# Nanobody substitutions against bacterial Protease I

A loop tyrosine stood out at the site on the target, bacterial Protease I. Around it lay a helix rich in acidic residues, a short strand, and loops bearing a proline and another tyrosine.

Target sequence: MSKKALFIIPPERFNEDELFHPKEALENEGIEVTIASTKTGEIIGDYQGKVESTTLFTDVSSNDYNAVAVIGGSGTNDYLWNNQDLQTYLKQAYEQKVLVTGICAGSVSVVQTGLLEGRTATCYPVDIQINQLKDNNVKYVSEHVVAYNDIITGDGPDGAKEFGQSLVKALR

Starting nanobody (VHH): QLQLVESGGGLVQAGGSLRLSCTASGSTYYLGWFRQGPGKEREFVAVITGVSGRTYYVDSVKGRFTISRDNAKNTLYLQMNSLKSEDTAVYYCAALPVSRDDGTYWGKGTRVTVSS

This is the structural model for those sequences.
């Protein structure tokens, strides 16, 4: 019985390290990764990396996955912050006991659901992201990964490999 | 504040090679090269990450240009082989943002002229 993860990226300008390192870590362990967005087709990252989105995230059931990850990038701020469809999706995944995760700007998307209220999390260390945590009653810490049994947050490209290994550990 | 200083530009014949260097005054995660040809907008050429060393190139230079970095010296390189006249441009070293709110830091540029 193989595990499955859903990676949610913006329709443009995902961060290549934050996508490819965790994806490679999971696939090396036999965990299938589906890439979803607000569009299907070819998506270009911040630095010319290319990936195919095979589905809209609104078109797949979170119950089909063992984990969901919101990937950062400059596009994540523009398309996946304050996104009601994404917040609803992540809350439904959480209610179904799916591991909810985010990295860099994607951590902010997880924070915006309210699921981390009163807890500690990480994100990329710039004021706009840290203030999002504070505004949602989440304590920022400067760590590459903060891992709970139910939610994992990562800080950014420098922590992307560690984020991927944390997902592997949680899904094994 | 981060400063970037390019060197190594010059005149070279088509088919030839040139190596550009850029010294950064501090550590940064993404370093890259952009170029601006006569009458054109500045375009992305290549980027390298600091941790994994993963590289990305614009299609027009793949197989001909190689980006690399020496983290101990905070130095970025661009090895340019099989140069063509369309590679003529001012080449800029850049420290690229991870976050939307970070600005890009630019060097002053170094001119590369490829003659036929």
């Amino acid at each position: 019985m193989s595990k499955k993860a859903l990676f949610i990226i913006p329709p443009e300008r995902f961060n290549e390290d934050e996508l490819f390192h965790p994806k490679e870590a999971l696939e090396n362990e036999g965990i299938e990764v589906t890439i979803a967005s607000t569009k299907t087709g070819e998506i270009i990252g911040d630095y010319q990396g290319k990936v195919e989105s095979t589905t809209l995230f609104t078109d797949v059931s979170s119950n089909d996955y063992n984990a969901v990850a919101v990937i950062g990038g400059s596009g994540t701020n523009d398309y996946l912050w304050n996104n009601q469809d994404l917040q609803t999706y992540l809350k439904q995944a959480y209610e179904q006991k799916v591991l909810v995760t985010g990295i860099c700007a994607g951590s902010v998307s997880v924070v915006q659901t309210g699921l981390l209220e009163g807890r500690t999390a990480t994100c990329y260390p710039v004021d706009i992201q840290i203030n999002q945590l504070k505004d949602n009653n989440v304590k920022y810490v400067s760590e590459h990964v903060v891992a709970y049994n139910d939610i994992i947050t990562g800080d950014g490209p420098d922590g992307a490999k560690e984020f991927g290994q944390s997902l592997v550990k949680a899904l094994r | 504040q981060l400063q970037l200083v390019e060197s190594g530009g010059g005149l070279v014949q088509a088919g030839g090679s040139l190596r550009l260097s850029c010294t950064a005054s501090g550590s940064t995660y993404y370093l890259g090269w952009f170029r601006q040809g006569p009458g054109k907008e500045r375009e992305f050429v290549a980027v390298i990450t600091g941790v994994s060393g993963r590289t990305y190139y614009v299609d027009s230079v793949k197989g001909r240009f190689t980006i690399s970095r020496d983290n101990a010296k905070n130095t970025l390189y661009l090895q340019m082989n099989s140069l063509k006249s369309e590679d003529t441009a001012v080449y800029y070293c850049a420290a690229l943002p991870v976050s939307r709110d970070d600005g890009t830091y630019w060097g002053k540029g170094t001119r590369v002229t490829v003659s036929s």

All structures and outcomes here were computed, with each verdict resting on a predicted interface score and none on a measured affinity. Numbering runs sequentially along each chain, and residues belong to the nanobody unless marked as the target's. The starting design served as the first lead.

## P97→G

The backbone of P97 hydrogen-bonded to that loop tyrosine, target Y47. The glycine mutant scored below the current lead and could not be placed reliably. Proline's ring may have held the loop in shape for this bond, whereas glycine leaves a backbone flexible.

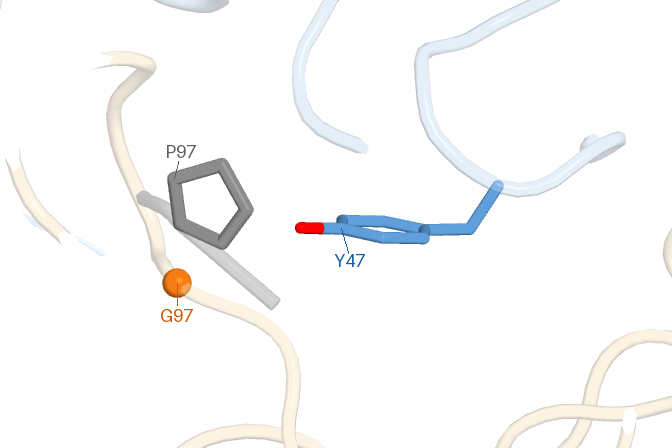
P97→G beside target Y47, with the old side chain gray, the new one orange and target residues blue. Here and below, any dashes link polar atoms that lie close in one sampled model; only those that persist from model to model count as bonds in the text.

## P97→Y and D101→L

Tyrosine replaced the same proline, while leucine replaced D101, which rested against target I128. The pair was computed to be unfavorable. No dependable binding geometry emerged; losing the proline's constraint was a plausible cause, though the substitutions were not separated.

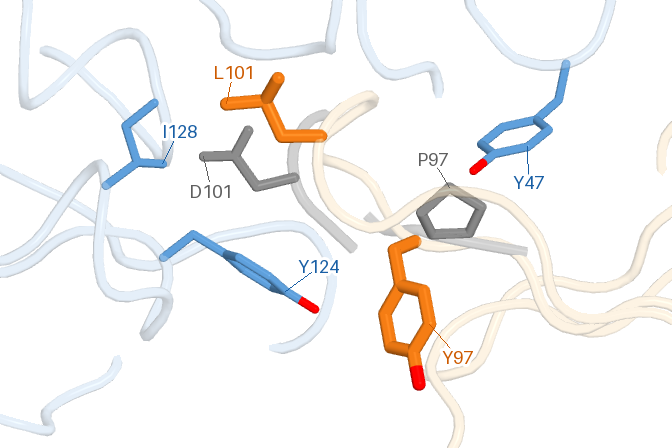
D101→L and P97→Y with target Y47, Y124 and I128.

## T49→K and P97→I

T49, which lay against target D17, became lysine, and P97, bonded to target Y47, became isoleucine. This mutant was predicted to bind far worse. Its placement was too uncertain to show whether lysine reached the aspartate, and either crowding there or a loosened loop could have contributed.

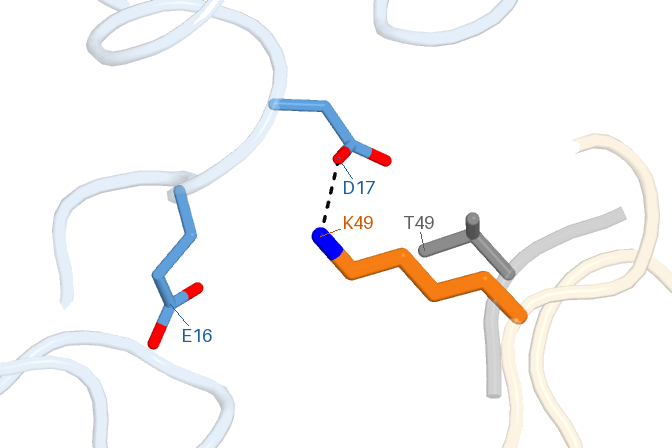
T49→K near target E16 and D17.

## R100→P and D101→G

R100 formed a salt bridge with target D78, and D101 touched target I128. With proline and glycine in their places, the mutant scored about level with the current lead and was not kept. P100 met target S74, while G101 had no lasting partner. The old contacts seemed dispensable, or their loss was offset.

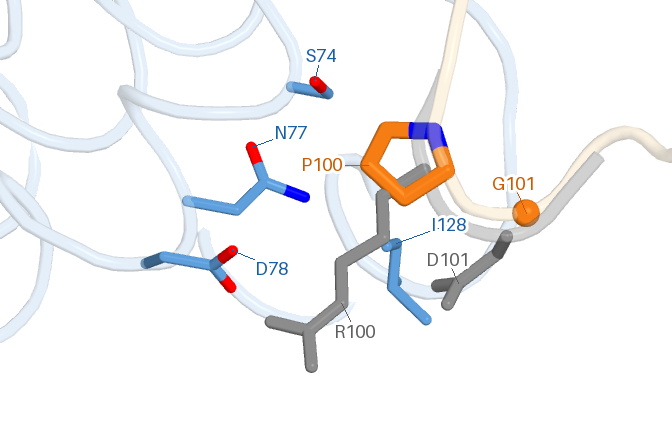
R100→P and D101→G with target S74, N77, D78 and I128.

## Y29→R and Y56→L

Y29 hydrogen-bonded to target D17 and the backbone of target P157, while Y56 covered target E16, Y47 and G49. Changing them to arginine and leucine gave a mutant inferior by the score. Its contacts could not be established, leaving each substitution's share unknown.

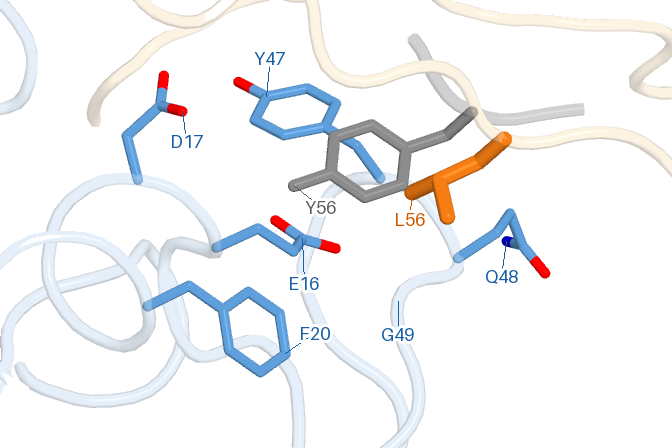
Y56→L among target E16, Y47, Q48 and G49.

## R54→K

Lysine replaced R54, the salt-bridge partner of target E24. Predicted binding was worse, and no convincing orientation was found. Since the charge was preserved, arginine's longer reach or broader hydrogen-bonding group probably mattered.

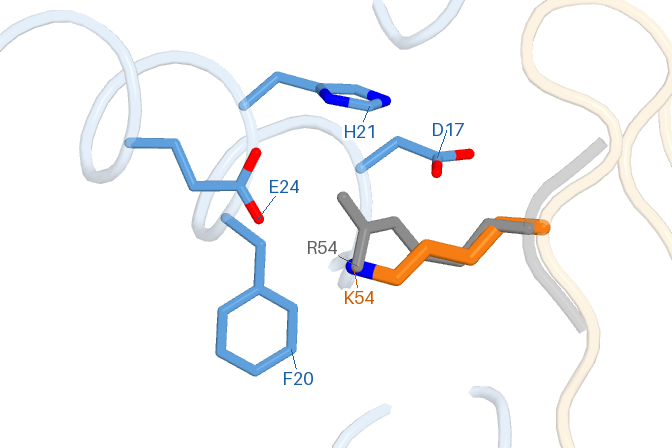
R54→K with target D17, F20, H21 and E24.

## Y30→I and S52→D

Y30 hydrogen-bonded to target N15 and D17 and lay against target Y47 and P157; S52 only grazed target D17, H21 and K161. The isoleucine and aspartate mutant scored below the current lead. Its position was unresolved, but isoleucine cannot supply tyrosine's side-chain hydrogen bonds, a possible cost.

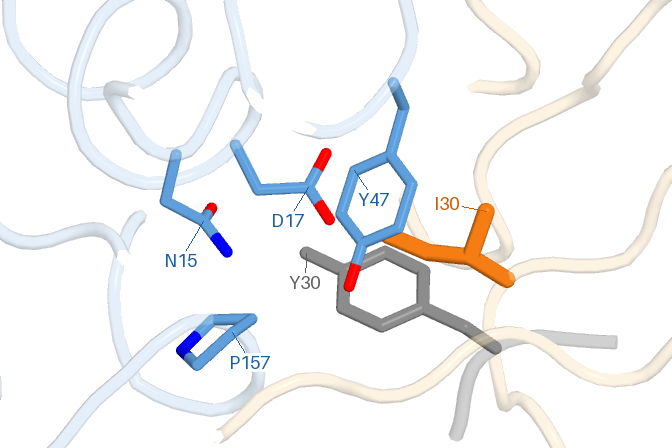
Y30→I with target N15, D17, Y47 and P157.

## S52→D and R100→P

Aspartate again replaced the lightly engaged S52, now with proline replacing R100, the partner of target D78. The combination was computed to be favorable and became the current lead. D52 hydrogen-bonded to target H21 and formed a salt bridge with target K161, P100 touched target S74, and Y29 lost its bond to target D17. The new polar contacts offered a likely explanation, although neither substitution was tested alone.

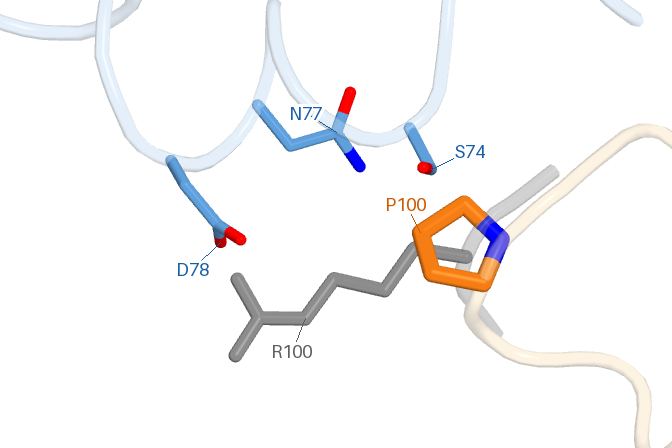
R100→P beside target S74, N77 and D78.

## Y56→S

In the current lead, Y56 lay across target E16, Q48 and G49. Serine there was inferior by the score. It retained only the contact with target Q48, while R54 gained one with target F20. A small side chain apparently could not cover the strand as the ring had.

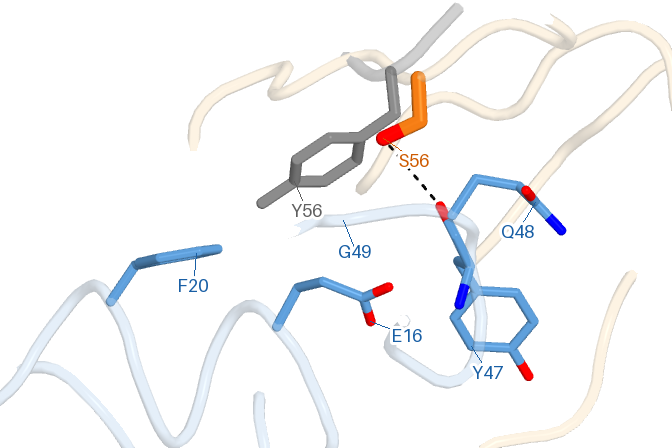
Y56→S with target E16, F20, Q48 and G49.

## Y29→A and D101→S

Y29, by now hydrogen-bonded to target D158, became alanine, and D101, against target I128, became serine. The mutant scored above the current lead, and both substitutions were carried forward. A29 made no persistent contact, and S101 only brushed target V126 and I128. R54 settled against target F20, while D52 lost its salt bridge with target K161. These changes did not readily explain the gain.

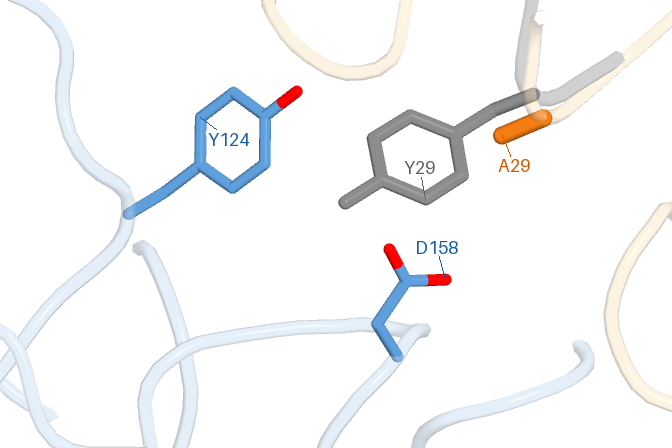
Y29→A near target Y124 and D158.

## Y56→D and P97→D

Aspartates replaced Y56, which spanned target E16, Y47, Q48 and G49, and P97, bonded to target Y47. The result was computed to be strongly unfavorable, with no trustworthy arrangement of the complex. Negative charge near target E16, lost aromatic packing and a freer loop could all have contributed.

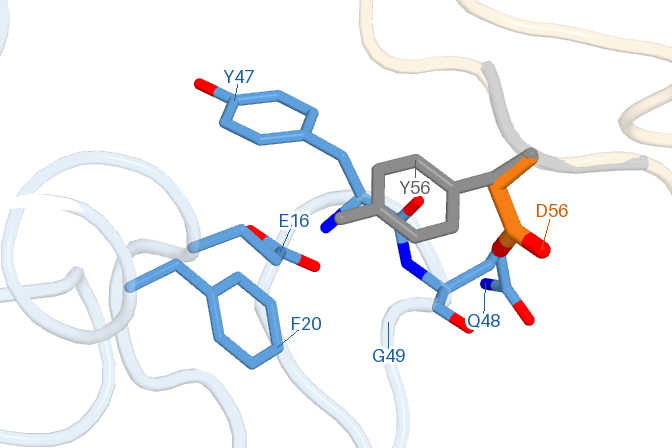
Y56→D, laid onto the earlier design's pose, with target E16, Y47, Q48 and G49.

## Y56→A and P100→H

Alanine replaced Y56 over the same patch, and histidine replaced P100, which touched target S74. This mutant scored far below the current lead. A56 reached only target Q48, H100 met target N77, and R54 switched its salt bridge from target E24 to target D17. The shrunken contact at 56 resembled that of the serine mutant, though histidine may have added to the cost.

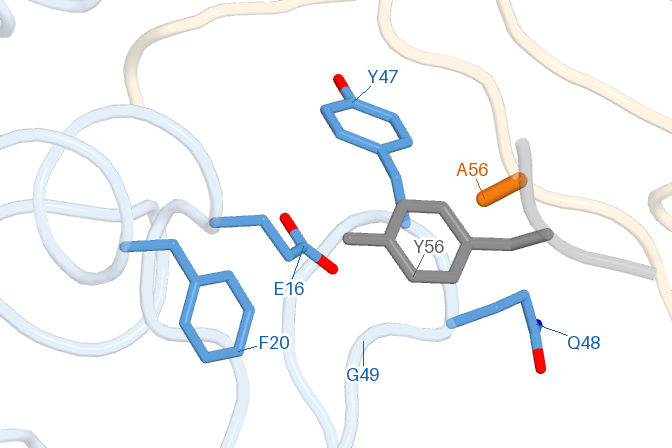
Y56→A with target E16, Y47, Q48 and G49.

## G103→Y

G103 had no regular contact with the target. Tyrosine there left predicted binding essentially unchanged, and the current lead stayed. The ring found no consistent partner either, suggesting that it lay outside the interface; elsewhere, R54 lost contact with target F20.

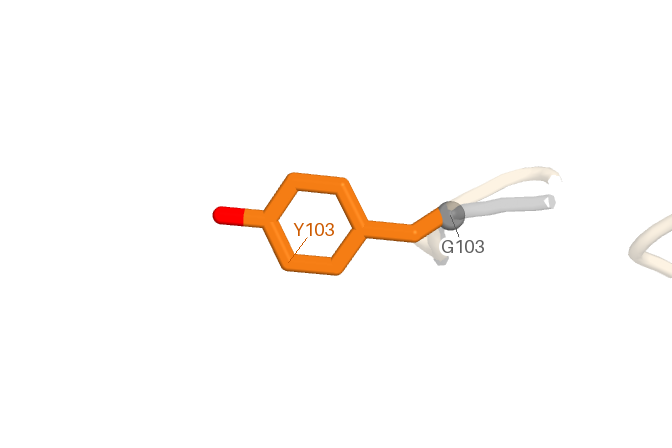
G103→Y, with no target residue near enough to be drawn.

## V47→I

The nanobody's framework residue V47 sat against target Y47. Isoleucine was superior by the score, making this mutant the current lead. The contact partner was unchanged, so the extra carbon probably filled the space beside the aromatic ring more snugly.

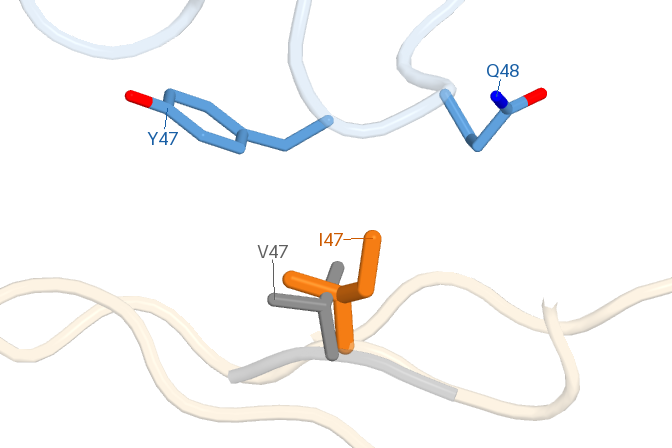
Nanobody V47→I beside target Y47 and Q48.

## V98→S

V98 nestled against target Y124 and P157. With serine there, the nanobody was predicted to bind far worse and had no well-defined placement. Those target rings likely needed a nonpolar neighbor, a role that a small hydroxyl-bearing side chain fills poorly.

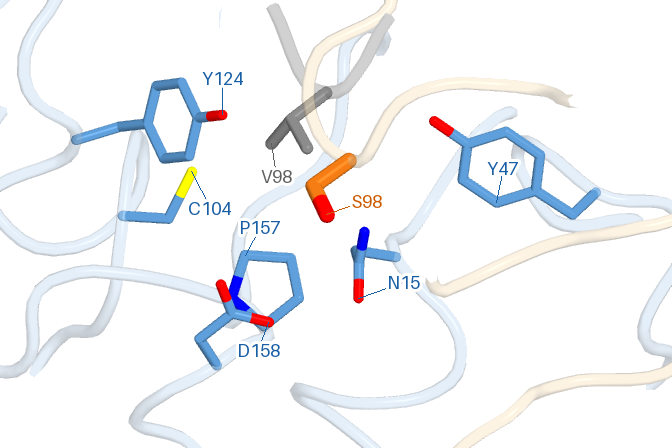
V98→S with target Y47, C104, Y124 and P157.

## I47→Q and L96→I

I47 and L96 both pressed against target Y47. Replacing them with glutamine and isoleucine was computed to be highly unfavorable. Both new residues still touched the tyrosine, and I96 added a backbone hydrogen bond to it, so the contacts alone did not explain the drop. A polar amide in a nonpolar spot, or altered branching at 96, may have spoiled the fit.

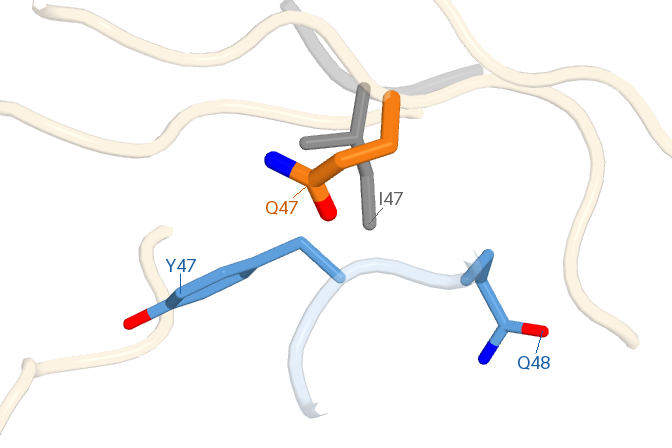
Nanobody I47→Q beside target Y47 and Q48.

## V51→H and D52→N

V51 lay against target D17 and H21, while D52 touched target H21 and sat near the like charge of target D17. The histidine and asparagine mutant was far inferior by the score. H51 contacted target D17 and P157 and hydrogen-bonded to target D158, and N52 hydrogen-bonded to target H21. These seemingly helpful contacts left the loss unexplained; added bulk at 51 or lost charge at 52 remained possibilities.

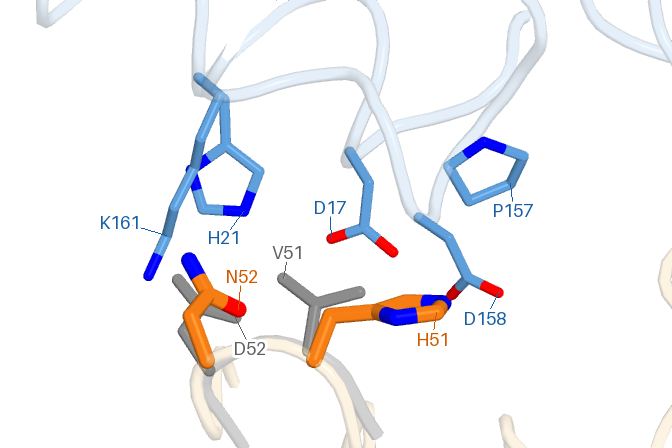
V51→H and D52→N with target D17, H21, P157, D158 and K161.

## The resulting design

The best design overall was the lead established by V47→I, which also carried Y29→A, S52→D, R100→P and D101→S. It scored far above the start, and its interface was predicted with moderate confidence.

Final sequence: QLQLVESGGGLVQAGGSLRLSCTASGSTAYLGWFRQGPGKEREFVAIITGVDGRTYYVDSVKGRFTISRDNAKNTLYLQMNSLKSEDTAVYYCAALPVSPSDGTYWGKGTRVTVSS

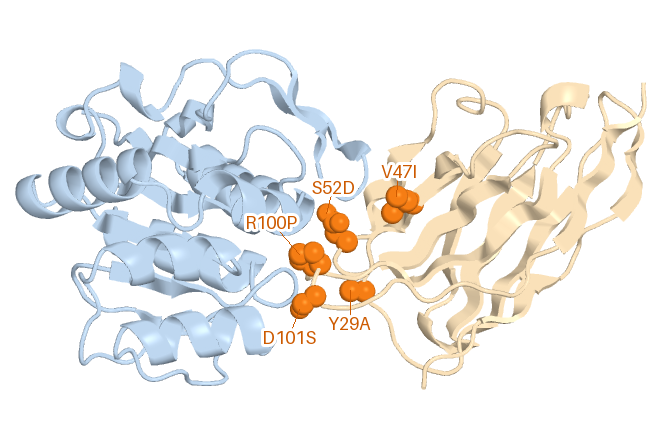
The whole final complex, with the target pale blue, the nanobody pale orange and side chains that differ from the start as orange spheres.

## What the predictions favored for this target

The predictions favored surrounding target Y47 with aromatic and nonpolar residues: Y30, I47, Y56, L96 and P97. Single substitutions supported isoleucine over valine at 47, a broad ring at 56, proline at 97, a nonpolar side chain at 98 against target Y124 and P157, and arginine over lysine at 54, opposite target E24.

Support for hydrogen-bonding Y30, for L96, and for V51 and D52 beside target H21 was less direct, coming from paired substitutions. Small residues at 29 and 101 and proline at 100 were accommodated, and tyrosine at 103 added nothing.

The changes to avoid were shrinking Y56, replacing P97, shortening R54 and putting polar groups at the nonpolar contacts. Extra hydrogen bonds did not by themselves ensure better predicted binding.